The target was the antirepressor protein ant N-terminal domain-containing protein.

Target sequence: MQLQAIPFHGTTISAAQDGDTIRVALRPACDAMGIQLEAQYKRLGRTPWATMSMMDMTGADRKTYEMVTIDRRTFTMWLATIDTTRLKSDRARNLVETFQREAADALDNYFHNGGAINPNATEHQMRALMFQTQAQMELCQAAKGLIHPDHLEAKARIILARGLGEHATLDPNRAPLYTKDYLKEKGLSTKNLRSISPTFGKRLKAAYIEKHGIEPEKRPMNLTNSQVKHVNAYTEADRPLMDAVWEILNPTPHLTVVA

Starting nanobody sequence: EVQLVESGGGLVQAGGSLRLFCAASGFTFSDYSMAWLRQAPGKRREWVAYIDRDGFTIYADSVRDRFTISRDNAKNTVSLQMNSLKPEDTAIYFCAATKRDPYEWGRGRRESLHWGQGTQVTVSS

Co-folded model of the target and the binder:
Amino acid sequence: MQLQAIPFHGTTISAAQDGDTIRVALRPACDAMGIQLEAQYKRLGRTPWATMSMMDMTGADRKTYEMVTIDRRTFTMWLATIDTTRLKSDRARNLVETFQREAADALDNYFHNGGAINPNATEHQMRALMFQTQAQMELCQAAKGLIHPDHLEAKARIILARGLGEHATLDPNRAPLYTKDYLKEKGLSTKNLRSISPTFGKRLKAAYIEKHGIEPEKRPMNLTNSQVKHVNAYTEADRPLMDAVWEILNPTPHLTVVA
Amino acid sequence: EVQLVESGGGLVQAGGSLRLFCAASGFTFSDYSMAWLRQAPGKRREWVAYIDRDGFTIYADSVRDRFTISRDNAKNTVSLQMNSLKPEDTAIYFCAATKRDPYEWGRGRRESLHWGQGTQVTVSS
């Protein structure tokens, strides 16, 4: 296989390509970063996610060298896990630390926000994501009238955010927070929930108007018998206000005694 | 005189197993890294498995999880356990020895290897 300079993260690496397979030569990579090849060879050898291979590589001098190589996924994880305090140059350290921050964000997005989009994604990669998103949205449309509209809306929002790479549009503070669900978090029985909900809702609306100078928006809510009622729309950003109203209606027992 | 003698080759059905052995003499075996390479008809010789002096192993992707290299410094032997054999594994298998480690490899590496004569492995469909 022929060693080439392959683009990677604003720089180049010495690697060889065989069809879709990319193999990174470990010695040139370590030399470029100024780290010890022996230490990295031993570390990767004891690392369960790492795949090392011995390969014949043809250099620019047309001579064949036997080199330890790693596959692309191993190289990615290797960079993500390098102790950057060992890098000799500030330039190499900054490049690897930038990569590590981006890797942390990508992993967080993949596992917690339903996907990660590389800003340099190819047209093929983007088209595959869009196809999946379109298919899921078609399923949501087919499910209209078969499932509760709030469930359908929540699922559709997740699908759209994933397909558009807008994990930030699912900001936890903008997530809907219904007063019924907030009060259920307090462990109230259904009977107690019904008895306190009108007073809680009235006080919450009043506190909202005092804080923001406007009334809360109205949103439709389906009732159990297919009836629709418009209720005040709050978000997780309003949780501190809900907490304050809750404390007024249910003060701590020692504060109740003192007062 | 450095000598490496391979044995254990033969004919086997696909899905079968073989164990190759390499008996080494004429050098301090524990100071050497050992390897198996193979050459199929009309193809270049390729690395199969490598084991360094400390027992670390490296495999070709095509044999990973099917083949196991091991060494016995008391008997001056290296072996290759080959499981789940495929017709693509048909080749002459060579034992090799060197004092250089993989991370010291570079230009001229092949010329510093000591080679055996090879043993034929044939895997039928």

Every structure here, and every verdict on whether a substitution strengthened, weakened or maintained binding, came from computation rather than measurement.

The first step, I58Y, altered a residue in the binder's CDR2 that rested against Tyr41, Met52 and Ser53 of the target. It was predicted to diminish binding, so the starting design remained the reference. The variant could not be placed reliably on the target, which left no contacts to interpret; a tyrosine ring may simply have been too large.

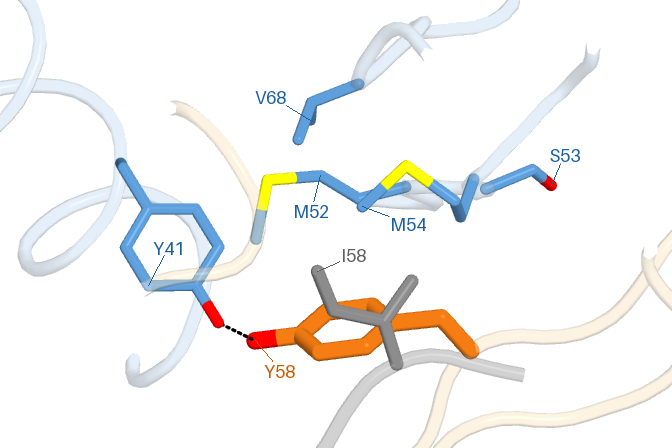
I58Y is shown with the old side chain in gray, the new one in orange, and target Tyr41, Met52, Ser53, Met54 and Val68 in blue. Dashes in these pictures mark polar contacts in a single prediction; the description keeps to bonds found in a majority of the models.

Y59F removed the hydroxyl from the neighboring tyrosine, whose backbone hydrogen-bonded to target Ser53. Predicted affinity held steady, and the substitution was not kept. Phe59 made the same bond, as suits an interaction that needs no side chain.

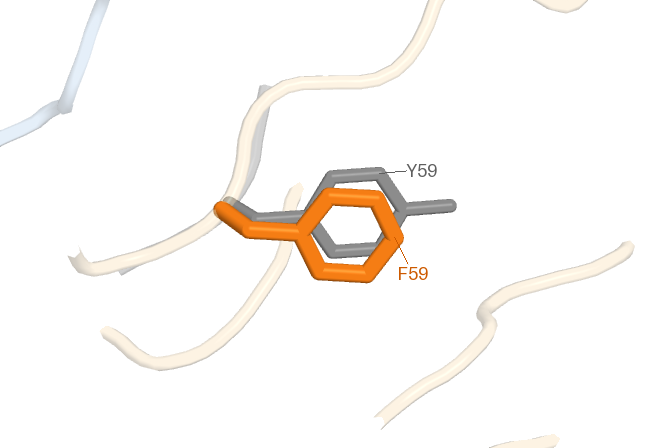
Y59F is shown with no target residue near enough to be drawn.

In CDR3, G106F replaced a glycine that only grazed the target's Tyr65 and Glu66. The variant scored far below the reference. No dependable bound arrangement emerged, possibly because the loop ran too close to this target strand to admit a ring.

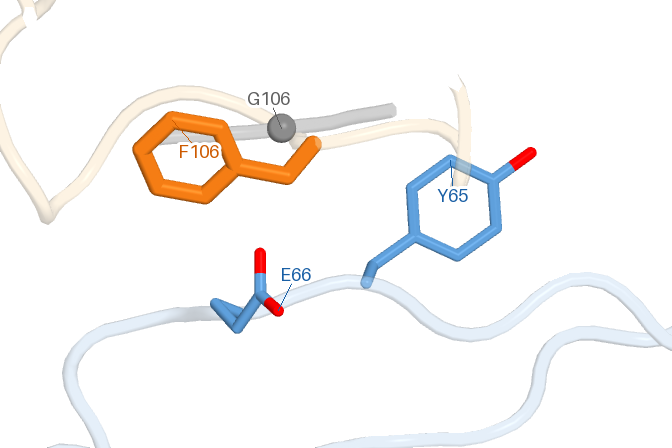
G106F is shown beside target Tyr65 and Glu66.

G106L put leucine at the same lightly touching position. Predicted affinity fell sharply, and the binder's placement was again uncertain. Since an aliphatic group fared as poorly as an aromatic one, bulk was the likely problem.

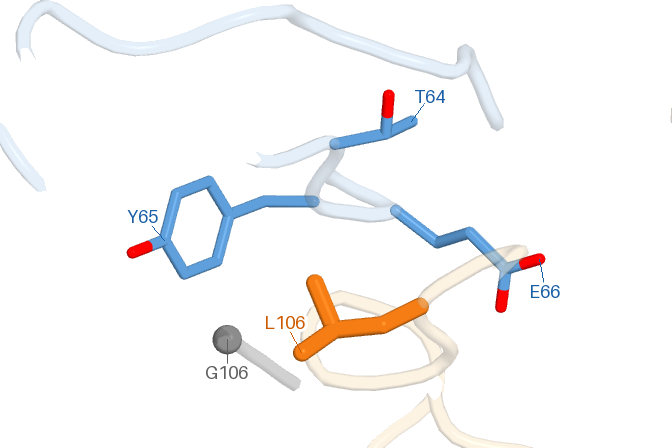
G106L, laid onto the earlier design's pose, is shown with target Thr64, Tyr65 and Glu66.

F56I exchanged a CDR2 ring that lay against Tyr41 and Lys42 on a target helix. This step was predicted to boost binding greatly, and the variant became the reference. Ile56 kept both partners and also reached target Gly45, although binder Ile58 and Pro102 each gave up some packing. Glycine leaves a shallow hollow on a helix, which a compact, branched side chain may have filled better than a flat ring.

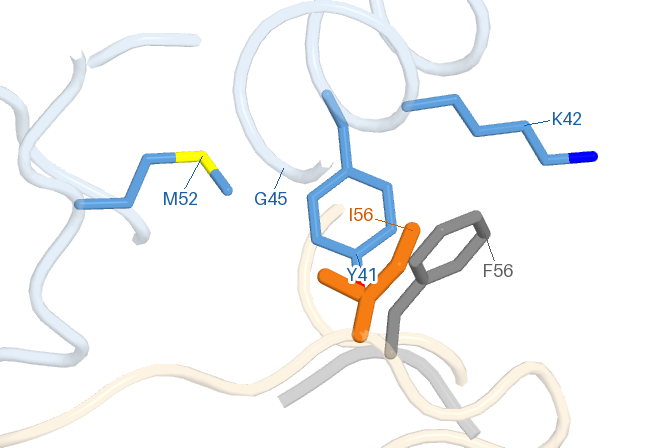
F56I is shown with target Tyr41, Lys42, Gly45 and Met52.

With Ile56 in place, W105R replaced a CDR3 tryptophan that leaned on target Met54. It scored level with the reference and was set aside. Arg105 formed a salt bridge with target Asp31 but also pressed against the like-charged target Arg27, so repulsion and lost packing may have offset the attraction.

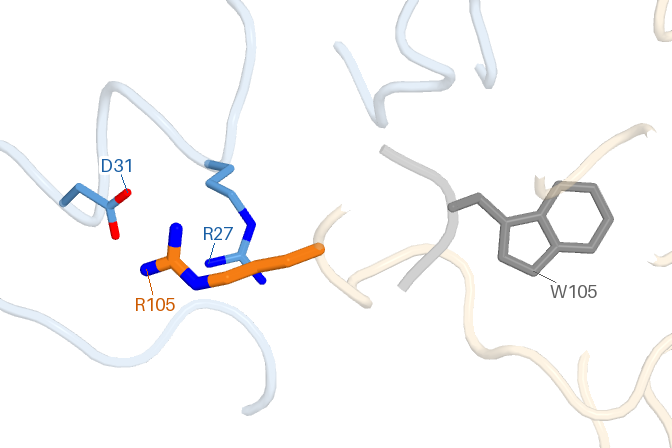
W105R is shown with target Arg27 and Asp31, the old binder laid onto the new pose.

Further along CDR3, R109P changed a residue whose backbone hydrogen-bonded to target Glu66. It was expected neither to help nor to hurt, and the reference stood. Proline, which has no amide hydrogen, lost that bond but nestled against target Lys63 and Tyr65, while binder Arg110 shifted its backbone bonding from target Glu66 to Thr64. The trade appeared roughly even.

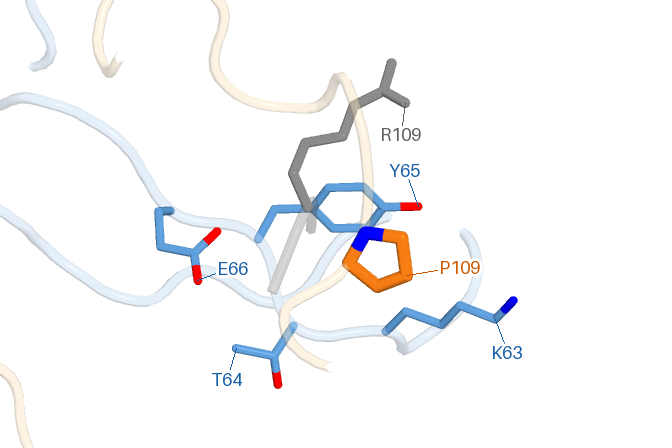
R109P is shown with target Lys63, Thr64, Tyr65 and Glu66.

I58V shortened the isoleucine that now touched target Met52 and Ser53. The substitution was predicted to destabilize the complex and was dropped. Val58 retained both partners and added target Met54, so its contacts did not explain the decline. Taken with the tyrosine result, this suggested a narrow size preference.

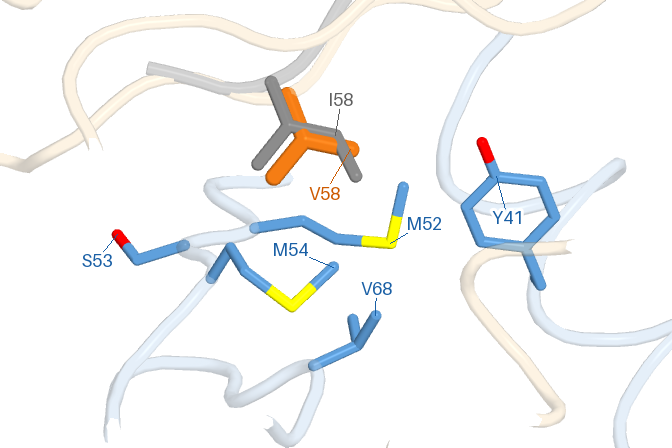
I58V is shown among target Tyr41, Met52, Ser53, Met54 and Val68.

G106A added a methyl group to the glycine, which in this reference shared a main-chain hydrogen bond with target Glu66. Predicted binding was essentially unchanged, and glycine stayed. Ala106 lost the bond and merely brushed target Tyr65 and Glu66. The position apparently had room for a methyl, though not for leucine or phenylalanine.

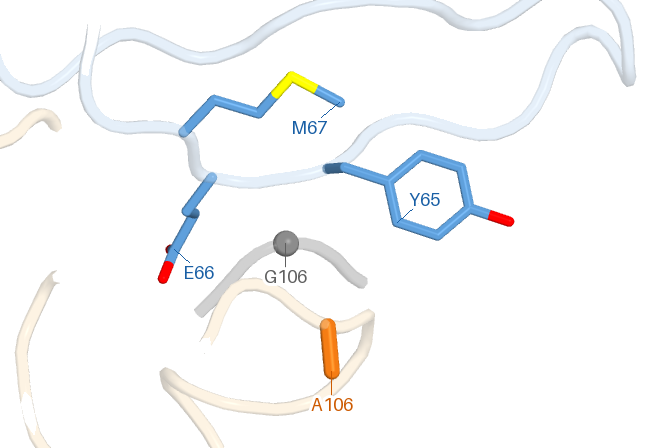
G106A is shown beside target Tyr65, Glu66 and Met67.

Y103W enlarged a CDR3 residue that covered target Leu37, Glu38 and Tyr41, hydrogen-bonding to Glu38 and, through its backbone, to target Arg27. The variant scored on a par with the reference and was not adopted. Trp103 lost the bond to Glu38, kept the other contacts and extended to target Lys42. Broader packing plausibly made up for the missing hydroxyl.

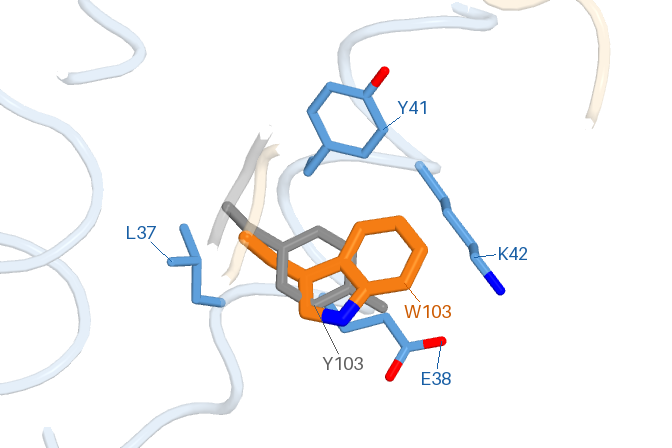
Y103W is shown with target Leu37, Glu38, Tyr41 and Lys42.

Back in CDR2, D52I replaced an aspartate that hydrogen-bonded to target Tyr41. Predicted affinity fell steeply, and aspartate was retained. Ile52 touched the tyrosine but could not accept a hydrogen bond, while binder Arg107 moved from target Tyr65 to the positively charged target Arg27. The lost polar bond probably mattered, perhaps compounded by this repulsion.

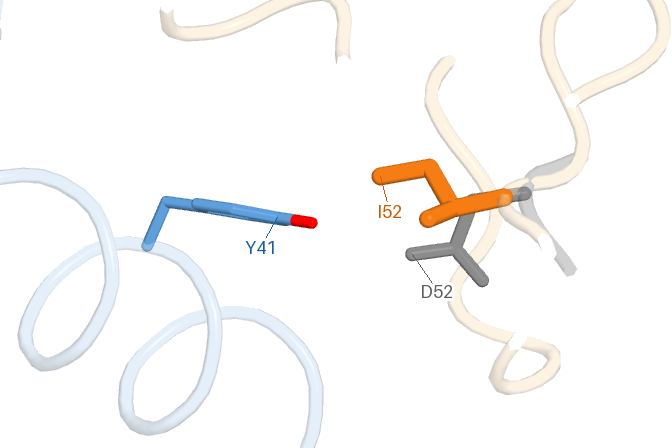
D52I is shown next to target Tyr41.

Y50I changed a CDR2 tyrosine that made only glancing contact with target Tyr41. It was predicted to stabilize the complex and joined F56I in a new reference. Ile50 settled against target Met54, and binder Asp54 regained a salt bridge to target Lys42 seen in the starting design. A little-used ring had apparently given way to a better nonpolar partner for methionine.

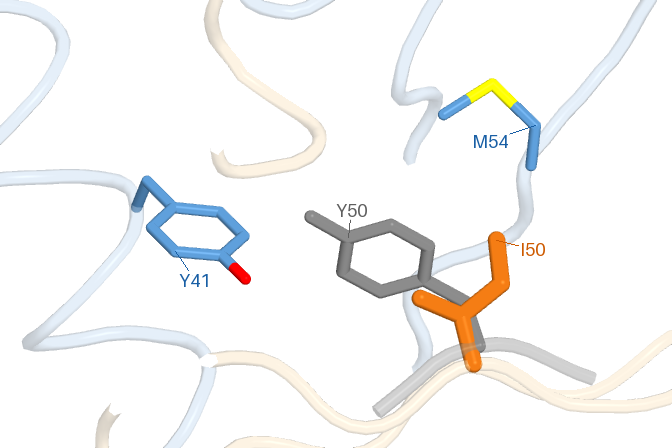
Y50I is shown with target Tyr41 and Met54.

R107Y replaced a CDR3 arginine that lay along target Lys63 and Tyr65, close to the lysine's like charge. Predicted affinity hardly moved, and the reference was kept. Tyr107 preserved both contacts without the charge, suggesting that the repulsion had cost little.

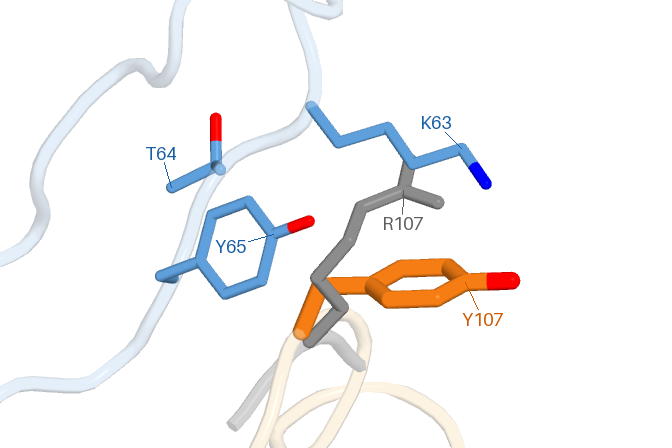
R107Y is shown with target Lys63, Thr64 and Tyr65.

R109G stripped the side chain from the arginine whose backbone bonded to target Glu66. The variant scored about the same as the reference and was not carried forward. Gly109 kept the bond, implying, as proline had, that the arginine side chain was dispensable.

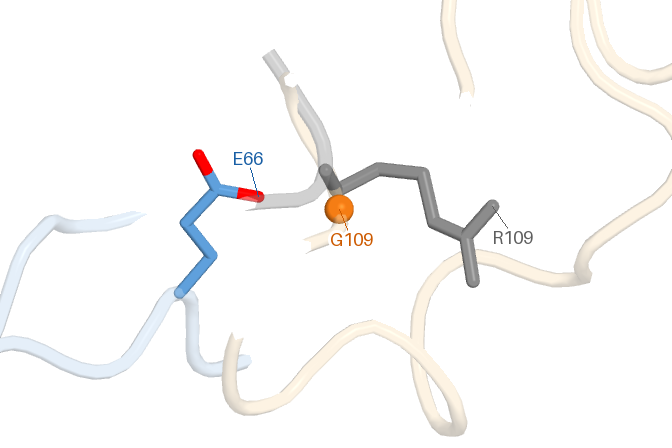
R109G is shown beside target Glu66.

I56F restored phenylalanine where isoleucine spanned target Tyr41, Lys42 and Gly45. The reversal was expected to hurt binding, and isoleucine stayed. Phe56 touched Lys42 and Gly45 but lost Tyr41. In neither background did the ring cover the whole patch, which may explain the preference for isoleucine.

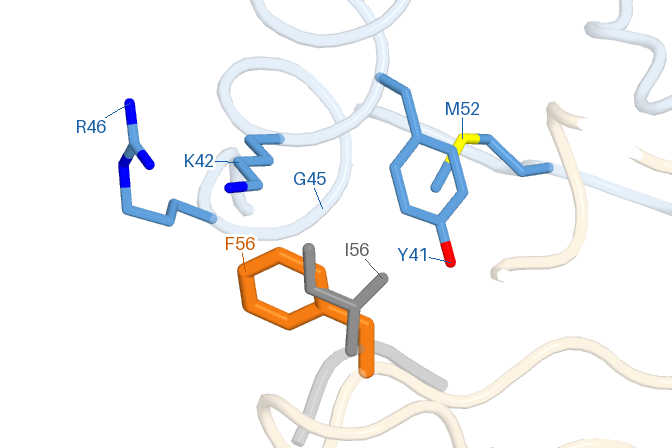
I56F is shown with target Tyr41, Lys42, Gly45, Arg46 and Met52.

The best design overall was Y50I+F56I, which scored far above the starting nanobody and had an interface predicted with moderate confidence.

Final sequence: EVQLVESGGGLVQAGGSLRLFCAASGFTFSDYSMAWLRQAPGKRREWVAIIDRDGITIYADSVRDRFTISRDNAKNTVSLQMNSLKPEDTAIYFCAATKRDPYEWGRGRRESLHWGQGTQVTVSS

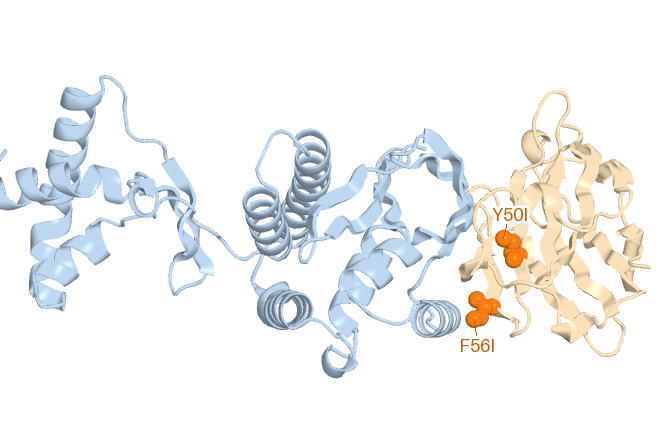
The final complex is shown with the target in pale blue, the binder in pale orange and the Y50I+F56I side chains as orange spheres.

Against this target, the predictions favored a CDR2 of branched nonpolar side chains around a polar anchor. Isoleucine was preferred at binder position 56, against the helix bearing target Tyr41, Lys42 and Gly45, and at positions 50 and 58, against the target strand from Met52 to Met54. Binder Asp52 supplied the hydrogen bond to target Tyr41.

In CDR3, the models accepted tyrosine or tryptophan at position 103 and favored a very small residue at 106, while positions 105, 107 and 109 tolerated the substitutions tried without gain. Binder Trp47, Asp61, Arg64 and Arg110 also lined the interface, the last pairing with target Asp56 and Glu66, but they were never varied. The predictions argued most strongly against bulk at binder position 106 and a nonpolar replacement for Asp52, and also disfavored the aromatic rings tried at 50, 56 and 58 and the shorter valine at 58.